A tryptophan, the only one in the target chain, sat at the rim of the chosen site on the chaperone NapD from Pseudomonadota. Beyond its loop, the site took in a helix, a strand and the C-terminal tail. The binder was a nanobody, numbered here sequentially rather than by an antibody scheme.

Target sequence: MNIASLVVRAKPEDFAVVHDFLKQVPGVEVQGESLETGRIVVTVEDGEGWSVTDSILKVNLGPRVQGVTLAYEYTDEGLENLEA

Starting nanobody: EVQLLESGGGLVQPGGSLRLSCAASGFTFSNFGISWVRQAPGKGPEWVSGIRSKNRRTYYADSVKGRFTISRDNSKNTLYLQMNSLRAEDTAVYYCAKLGLDEGGNIYLYRGQGTLVTVSS

Here is the predicted structure of the unmutated complex.
């Protein structure tokens, strides 16, 4: 099982668009948000036919997403390396 | 100095096939999952497929399942995408892509210049 916690950054006016997109990404759950700071906190967990790594990539490609920061990760089998 | 170089694009008829390649350098290829992403004219980027480094598990967008096959050759630092039964909606610039982290923990997407696939009668 692999799980990551991400901070998604976006303009407050774009939160509706970003939320609608995040609902479509496999394994993603919104855990909280701050319109004041333009941040949405999500978790991403792997499952049958998707991986945390691919879902993180999808979140990063989302419309109106300004950036994504990895806040925390846990794996019981090792997450794919993300550092270059 | 992560570098990714896509090739193999071209003009094909509907129902045809193409094989894309991605030559990788500047990192230990066998340690990282790699993905294909495409961008159709006037549209945002779309994840197509991914392959993990360790167990070599493969993943596909619903729109390409059964038609596309991702693979890798770690001895040649090369990623492949075999595309069969091509359709007009597959027309796009195809990029291979690797996730990374910058110094602040921000997700960064490395990708090459892309290779154009045009599916047209």
């Amino acid at each position: 099982m692999n799980i990551a916690s991400l901070v998604v950054r976006a303009k407050p006016e774009d939160f509706a668009v970003v939320h609608d997109f995040l609902k479509q990404v496999p394994g993603v759950e919104v855990q909280g948000e701050s319109l004041e700071t333009g941040r949405i906190v999500v978790t991403v967990e792997d499952g049958e036919g998707w991986s945390v790594t691919d879902s993180i990539l999808k979140v990063n490609l989302g419309p109106r997403v300004q950036g994504v920061t990895l806040a925390y990760e846990y794996t019981d089998e090792g997450l794919e390396n993300l550092e270059a | 100095e992560v570098q990714l170089l896509e090739s193999g694009g071209g003009l094909v008829q509907p129902g045809g096939s193409l094989r894309l390649s991605c030559a990788a350098s500047g990192f230990t290829f066998s340690n990282f999952g790699i993905s294909w992403v495409r961008q159709a004219p006037g549209k945002g980027p779309e994840w197509v497929s991914g392959i993990r480094s360790k167990n070599r598990r493969t993943y596909y967008a619903d729109s390409v399942k059964g038609r596309f096959t991702i693979s890798r050759d770690n001895s040649k630092n090369t990623l492949y995408l075999q595309m069969n039964s091509l359709r007009a909606e597959d027309t796009a610039v195809y990029y291979c892509a690797k996730l990374g982290l910058d110094e602040g923990g921000n997700i960064y997407l490395y990708r090459g210049q892309g290779t154009l696939v045009t599916v047209s009668s």

The nanobody's CDR3 lay against the target's helix and paired backbone to backbone with target Val68, Leu70 and Leu82. Framework residues also covered the helix, while CDR1 and CDR2 met target Glu80 in the tail, and CDR2 reached target Trp50. Every structure described here, like every gain, loss or unchanged result, was computed rather than measured.

## Variant 1: Gly50Lys + Leu101Val + Asn106His

Binder Gly50 grazed target Asp54, and binder Asn106 hydrogen-bonded to target Arg9 and Thr69. Binder Leu101 rested against target Leu70, Leu82 and Glu83, pairing its backbone with that of Leu82.

Replacing all three was predicted to be severely damaging. No reliable binding arrangement emerged, so contacts could not identify the cause. Lysine may have been too large for the space beside the helix.

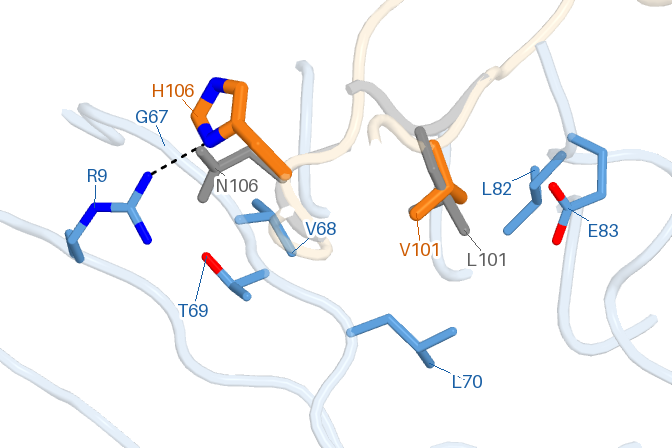
Leu101Val + Asn106His near target Arg9, Thr69, Leu70 and Leu82, with old side chains gray, new ones orange and target residues blue. In every panel, a dashed line is a polar contact in that particular model; only those that persist from model to model count as bonds in the text.

## Variant 2: Gly33Glu + Leu101Thr

In the starting design, the backbone of binder Gly33 in CDR1 hydrogen-bonded to target Glu80, while binder Leu101 spanned the target's strand and tail.

This pair was predicted to be helpful and became the running best. The nanobody shifted, and its Glu33 hydrogen-bonded to target Ser51 and lay against Thr53, despite the nearby negative charge of target Asp54. Binder Thr101 kept the contact with target Leu70 and the backbone bond to Leu82, and binder Arg52 gained a salt bridge to target Asp46. The new polar contacts may have outweighed the repulsion, but neither mutation was tested alone.

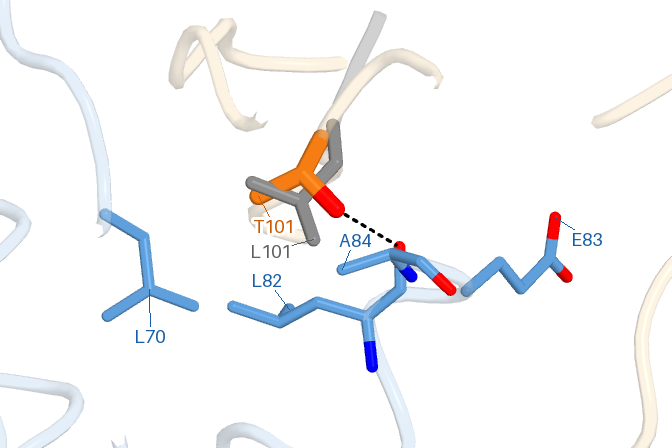
Leu101Thr beside target Leu70, Leu82, Glu83 and Ala84.

## Variant 3: Arg52Met

In the shifted complex, binder Arg52 in CDR2 formed salt bridges with target Asp46 and Glu77.

Methionine was predicted to be advantageous, and it joined Glu33 and Thr101 in the running best. It lay against target Glu80, which also bonded to the backbone of binder Glu33, while binder Asn31 paired backbones with target Asn81. Binder Ser35 and Trp47 lost their hydrogen bonds to target Asp54. A flexible, uncharged side chain probably let the tail settle against CDR1, repaying the lost polar contacts.

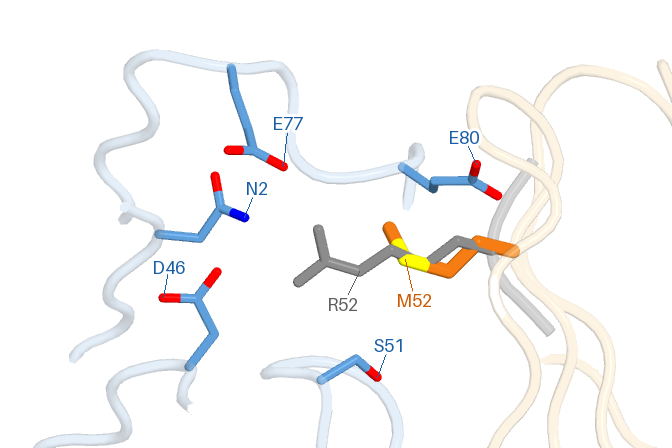
Arg52Met among target Asp46, Ser51, Glu77 and Glu80.

## Variant 4: Glu33Met + Ser53Ala + Thr101Leu

Binder Glu33 touched target Ser51 and Thr53 and, like binder Ser53, offered a backbone hydrogen bond to target Glu80. Binder Thr101 paired backbones with target Leu82.

The combination was predicted to be very harmful. The nanobody docked differently, with its Met33 at target Gln31 and Thr43, its Ala53 at target Glu29, and its Leu101 against target Glu33, Arg39 and Val41. Removing three polar side chains may have left less to specify the earlier orientation.

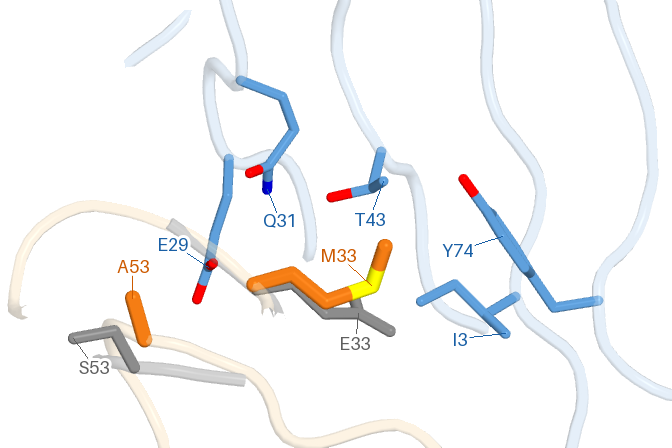
Glu33Met + Ser53Ala, with the two binders superimposed, near target Glu29, Gln31 and Thr43.

## Variant 5: Asn31Arg + Gly50His

Binder Asn31 shared a backbone hydrogen bond with target Asn81, and binder Gly50 only brushed target Asp54.

These mutations were predicted to be strongly damaging. Binder Arg31 lost the backbone bond. Binder His50 pressed against target Thr53 and Asp54 and hydrogen-bonded to the latter, while binder Glu33 switched its hydrogen bond from target Ser51 to Thr53. As with lysine earlier, bulk at binder position 50 may have crowded the helix, although neither substitution was isolated.

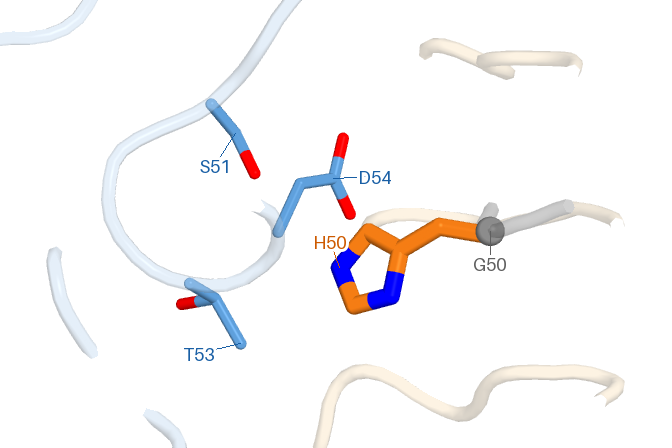
Gly50His beside target Ser51, Thr53 and Asp54.

## Variant 6: Tyr59Asn + Lys98Asn + Gly105Met

Binder Tyr59 covered target Gly49, Trp50, Ser51 and Asp54. In CDR3, Lys98 hydrogen-bonded to the backbone of target Glu83, and Gly105 paired backbones with target Leu70.

Together the changes were predicted to be harmful. Binder Asn59 left the tryptophan loop and bonded to target Asp54, and binder Met105 added side-chain contact with target Leu70. Binder Asn98 lost the bond to target Glu83, and CDR1 also gave up contacts with the tail. A looser hold on the tail was a plausible cause.

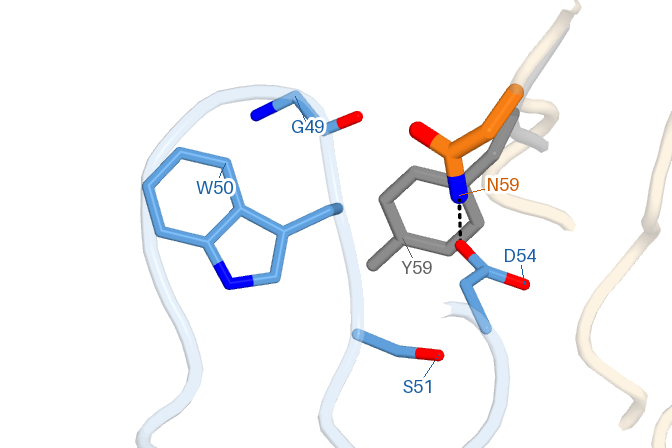
Tyr59Asn beside target Gly49, Trp50, Ser51 and Asp54.

## Variant 7: Phe32His + Gly104Tyr + Asn106Pro

The ring of binder Phe32 lay along target Asn81, Leu82 and Glu83. Target Thr69 had a glancing contact with binder Gly104 and a hydrogen bond with binder Asn106.

This variant was predicted to be damaging. Yet binder His32 bonded to the tail's backbone, and binder Tyr104 spread over target Leu70 through Glu73. Binder Pro106 lost the hydrogen bond to target Thr69, and binder Ile107 withdrew from target Asn60. Removing a glycine and adding a proline both restrict a backbone, so CDR3 may have been strained.

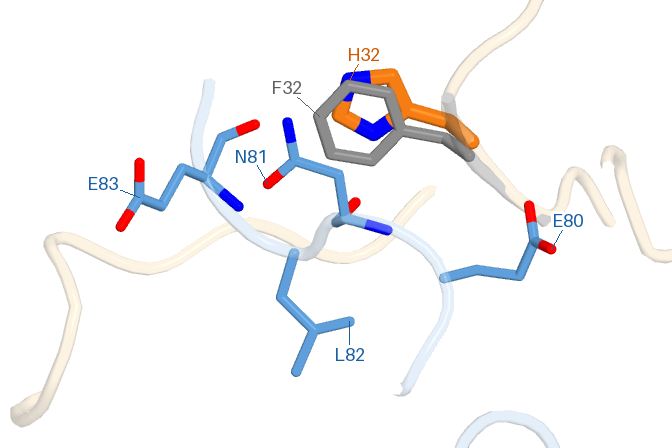
Phe32His alongside target Glu80, Asn81, Leu82 and Glu83.

## Variant 8: Met52Arg + Leu109Asp

Binder Met52 rested on target Glu80, and binder Leu109 in CDR3 met Leu57 of the target's helix.

The pair was predicted to be severely harmful, and no dependable complex was obtained. Restoring arginine undid an earlier gain, but designs carrying it had still docked. Suspicion therefore also fell on the aspartate, whose charge would be costly to bury against a leucine.

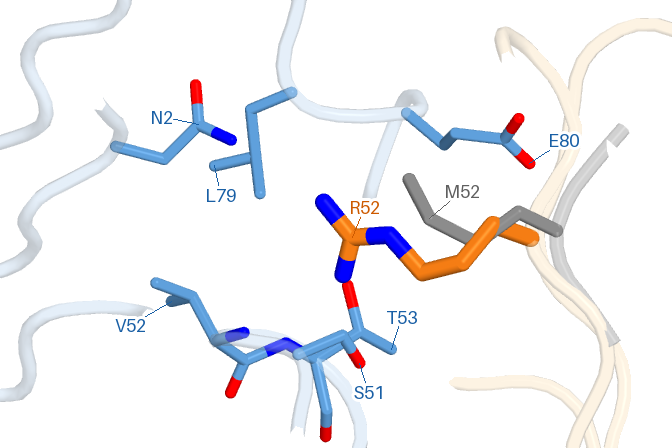
Met52Arg, with the two designs superimposed, near target Ser51, Thr53, Leu79 and Glu80.

## Variant 9: Tyr59Ala + Thr101Ala

Binder Tyr59 lay across the target's Trp50 loop, and binder Thr101 made a backbone bond with target Leu82.

Trimming both to alanine was predicted to be harmless, with no real gain, so the running best stayed. Each alanine only skimmed the target, and binder Asn31 lost its bond to target Asn81. The contacts did not explain why these losses cost so little, but neither original side chain appeared essential.

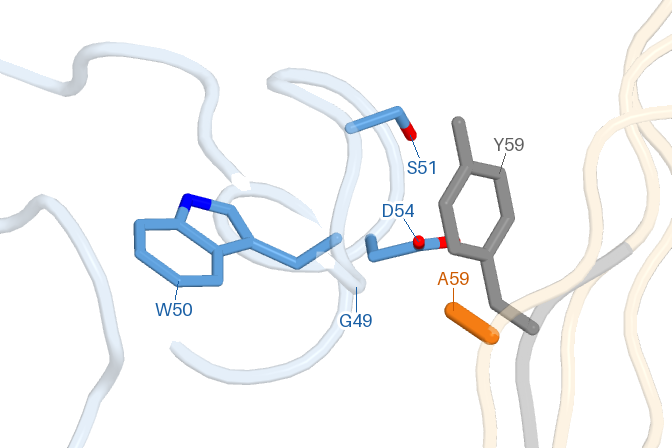
Tyr59Ala beside target Gly49, Trp50, Ser51 and Asp54.

## Variant 10: Ser53Ala

Binder Ser53 in CDR2 hydrogen-bonded through its backbone to target Glu80.

Alanine was predicted to be tolerated, about level with the running best, and was not kept. It made only faint contact with Glu80, and the backbone bonds from binder Asn31 and Glu33 to the tail disappeared. Individual bonds to this stretch seemed dispensable, and this mutation alone was unlikely to explain variant 4.

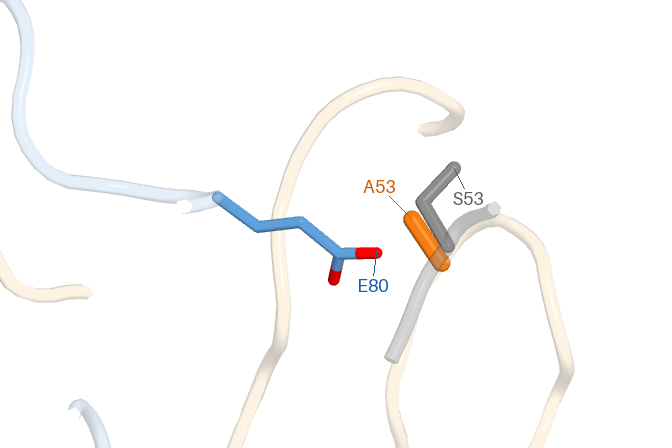
Ser53Ala next to target Glu80.

## Variant 11: Phe32His

Binder Phe32, which contacted target Asn81, Leu82 and Glu83, was now changed by itself.

The exchange was predicted to be neutral, leaving the running best in place. Histidine still lay against target Asn81 and Glu83 and hydrogen-bonded to the Asn81 backbone, so a polar ring apparently served as well as a nonpolar one. The harm in variant 7 thus more likely involved its CDR3 mutations.

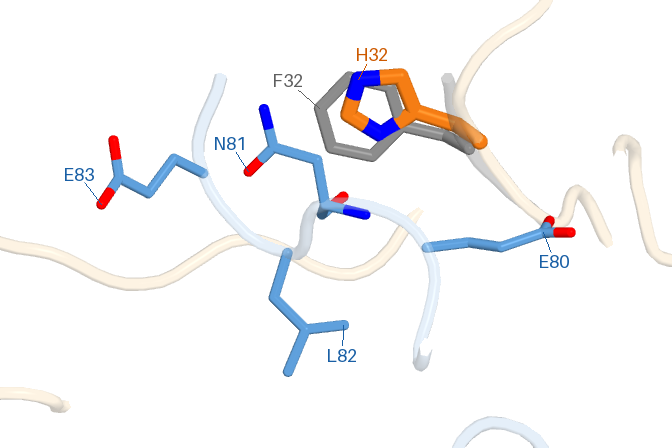
Phe32His with target Glu80, Asn81, Leu82 and Glu83.

## Variant 12: Leu99Val + Ile107Tyr

Binder Leu99 sat among target Thr53, Ile56, Leu57 and Leu82. Binder Ile107 touched target Ile56, Asn60 and Val68 and paired backbones with Val68.

Changing these two CDR3 residues was predicted to be highly damaging, and the nanobody could not be placed with confidence. Valine may have been too short to fill its hydrophobic hollow, or tyrosine too bulky to fit between helix and strand. The two effects could not be separated.

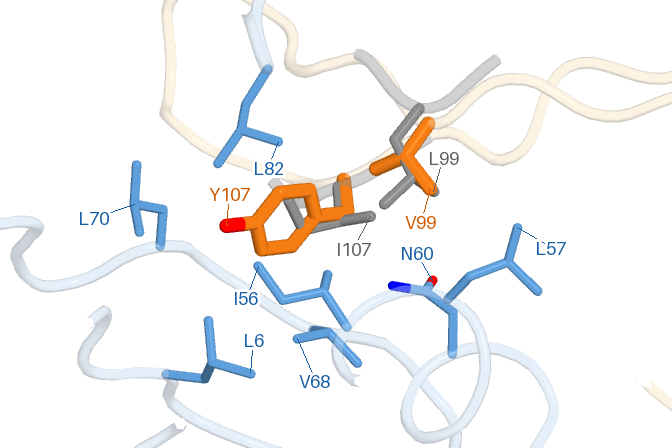
Leu99Val + Ile107Tyr among target Ile56, Leu57, Asn60, Val68 and Leu82.

## Variant 13: Phe32Val + Leu99Ile + Asn106Val

Binder Phe32 lay along the target's tail, binder Leu99 occupied the hollow between the helix and target Leu82, and binder Asn106 hydrogen-bonded to target Thr69.

The trio was predicted to be advantageous, and all three mutations entered the running best. Binder Ile99 touched the same residues as leucine had. Binder Val32 retained only target Asn81, and binder Val106 merely grazed target Val68 and Thr69. The contacts offered no clear explanation. All three new residues are beta-branched and may have steadied extended backbone conformations, but none could be credited individually.

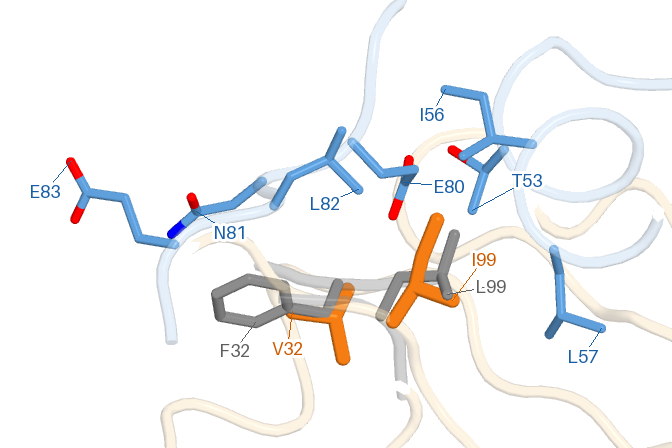
Phe32Val + Leu99Ile near target Thr53, Ile56, Leu57, Asn81 and Leu82.

## Variant 14: Ser53Asn + Ile99His + Thr101Arg

The backbone of binder Ser53 bonded to target Glu80. Binder Ile99 nestled against target Thr53, Ile56, Leu57 and Leu82, and binder Thr101 against target Leu70 and Leu82.

This set was predicted to be very harmful and yielded no trustworthy complex. A polar ring and a long, charged side chain probably suited these largely aliphatic surroundings poorly, though the asparagine could also have contributed.

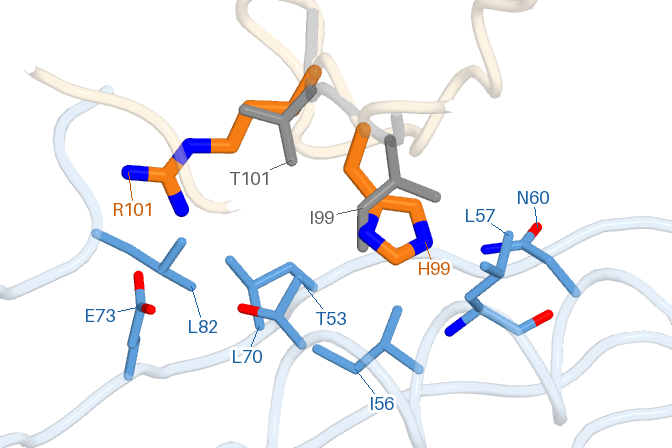
Ile99His + Thr101Arg among target Ile56, Leu57, Leu70 and Leu82.

## Variant 15: Tyr59Thr

In the running best, binder Tyr59 contacted target Gly49, Trp50 and Ser51.

Threonine was predicted to be harmless but no improvement, and it was not carried forward. It kept contact with target Gly49 and Trp50 and added a hydrogen bond to Asp54. Like the earlier alanine, it suggested that the target's tryptophan needed no aromatic partner.

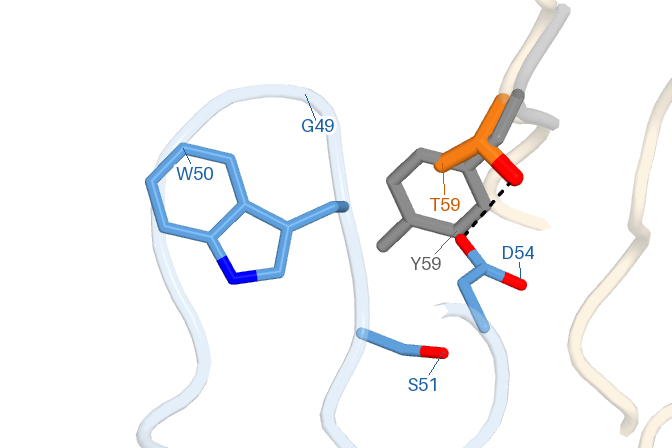
Tyr59Thr beside target Gly49, Trp50, Ser51 and Asp54.

## Variant 16: Tyr110Phe

Binder Tyr110 in CDR3 leaned on target Ala84 at the tip of the tail.

Removing its hydroxyl was predicted to be tolerated, with essentially no change, and the running best stood. Phenylalanine made the same contact, which suggested that the ring was sufficient.

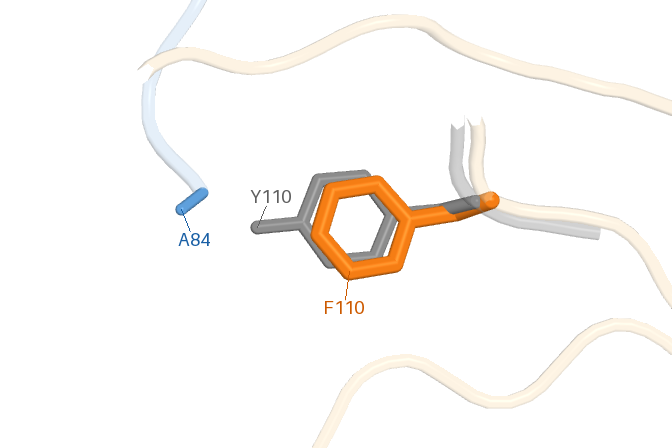
Tyr110Phe next to target Ala84.

## What the predictions favored

The best design overall was variant 13, carrying Phe32Val + Gly33Glu + Arg52Met + Leu99Ile + Leu101Thr + Asn106Val. Relative to the start, these mutations were together predicted to be highly advantageous, although confidence in the modelled interface was only moderate.

Final nanobody: EVQLLESGGGLVQPGGSLRLSCAASGFTFSNVEISWVRQAPGKGPEWVSGIMSKNRRTYYADSVKGRFTISRDNSKNTLYLQMNSLRAEDTAVYYCAKIGTDEGGVIYLYRGQGTLVTVSS

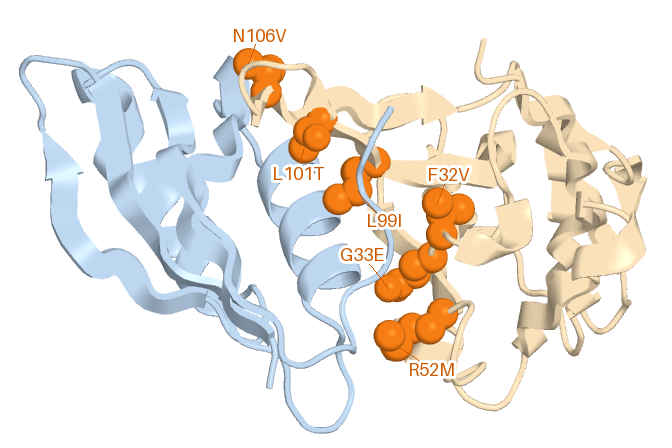
The whole final complex, with the target pale blue, the binder pale orange and side chains that differ from the start as orange spheres.

The predictions favored an aliphatic CDR3 core, with binder Ile99, Ile107 and Leu109 covering target Ile56, Leu57, Val68 and Leu82. Backbone bonds from binder Gly105 and Ile107 fastened this loop to the target's strand, while framework Val37, Pro45 and Trp47 lay on the helix.

Around that core, the clearest preference was for methionine over arginine at binder position 52, beside target Glu80. Binder Glu33, which bonded to target Ser51, was favored jointly with the compact Thr101, and binder Val32, Ile99 and Val106 were favored as a group. The rim was more permissive, accepting histidine at binder position 32, alanine at 53, alanine or threonine at 59 and phenylalanine at 110.

The warnings all came from combined mutations and were therefore less certain. The predictions disfavored variants that enlarged binder Gly50, removed Lys98 or put tyrosine and proline at 104 and 106. They also went strongly against those with a shorter or polar residue at 99, a large ring at 107, or a charge at 101 or 109. Overall, they favored closely fitting nonpolar side chains against NapD's helix and strand, with room left beside its Asp54.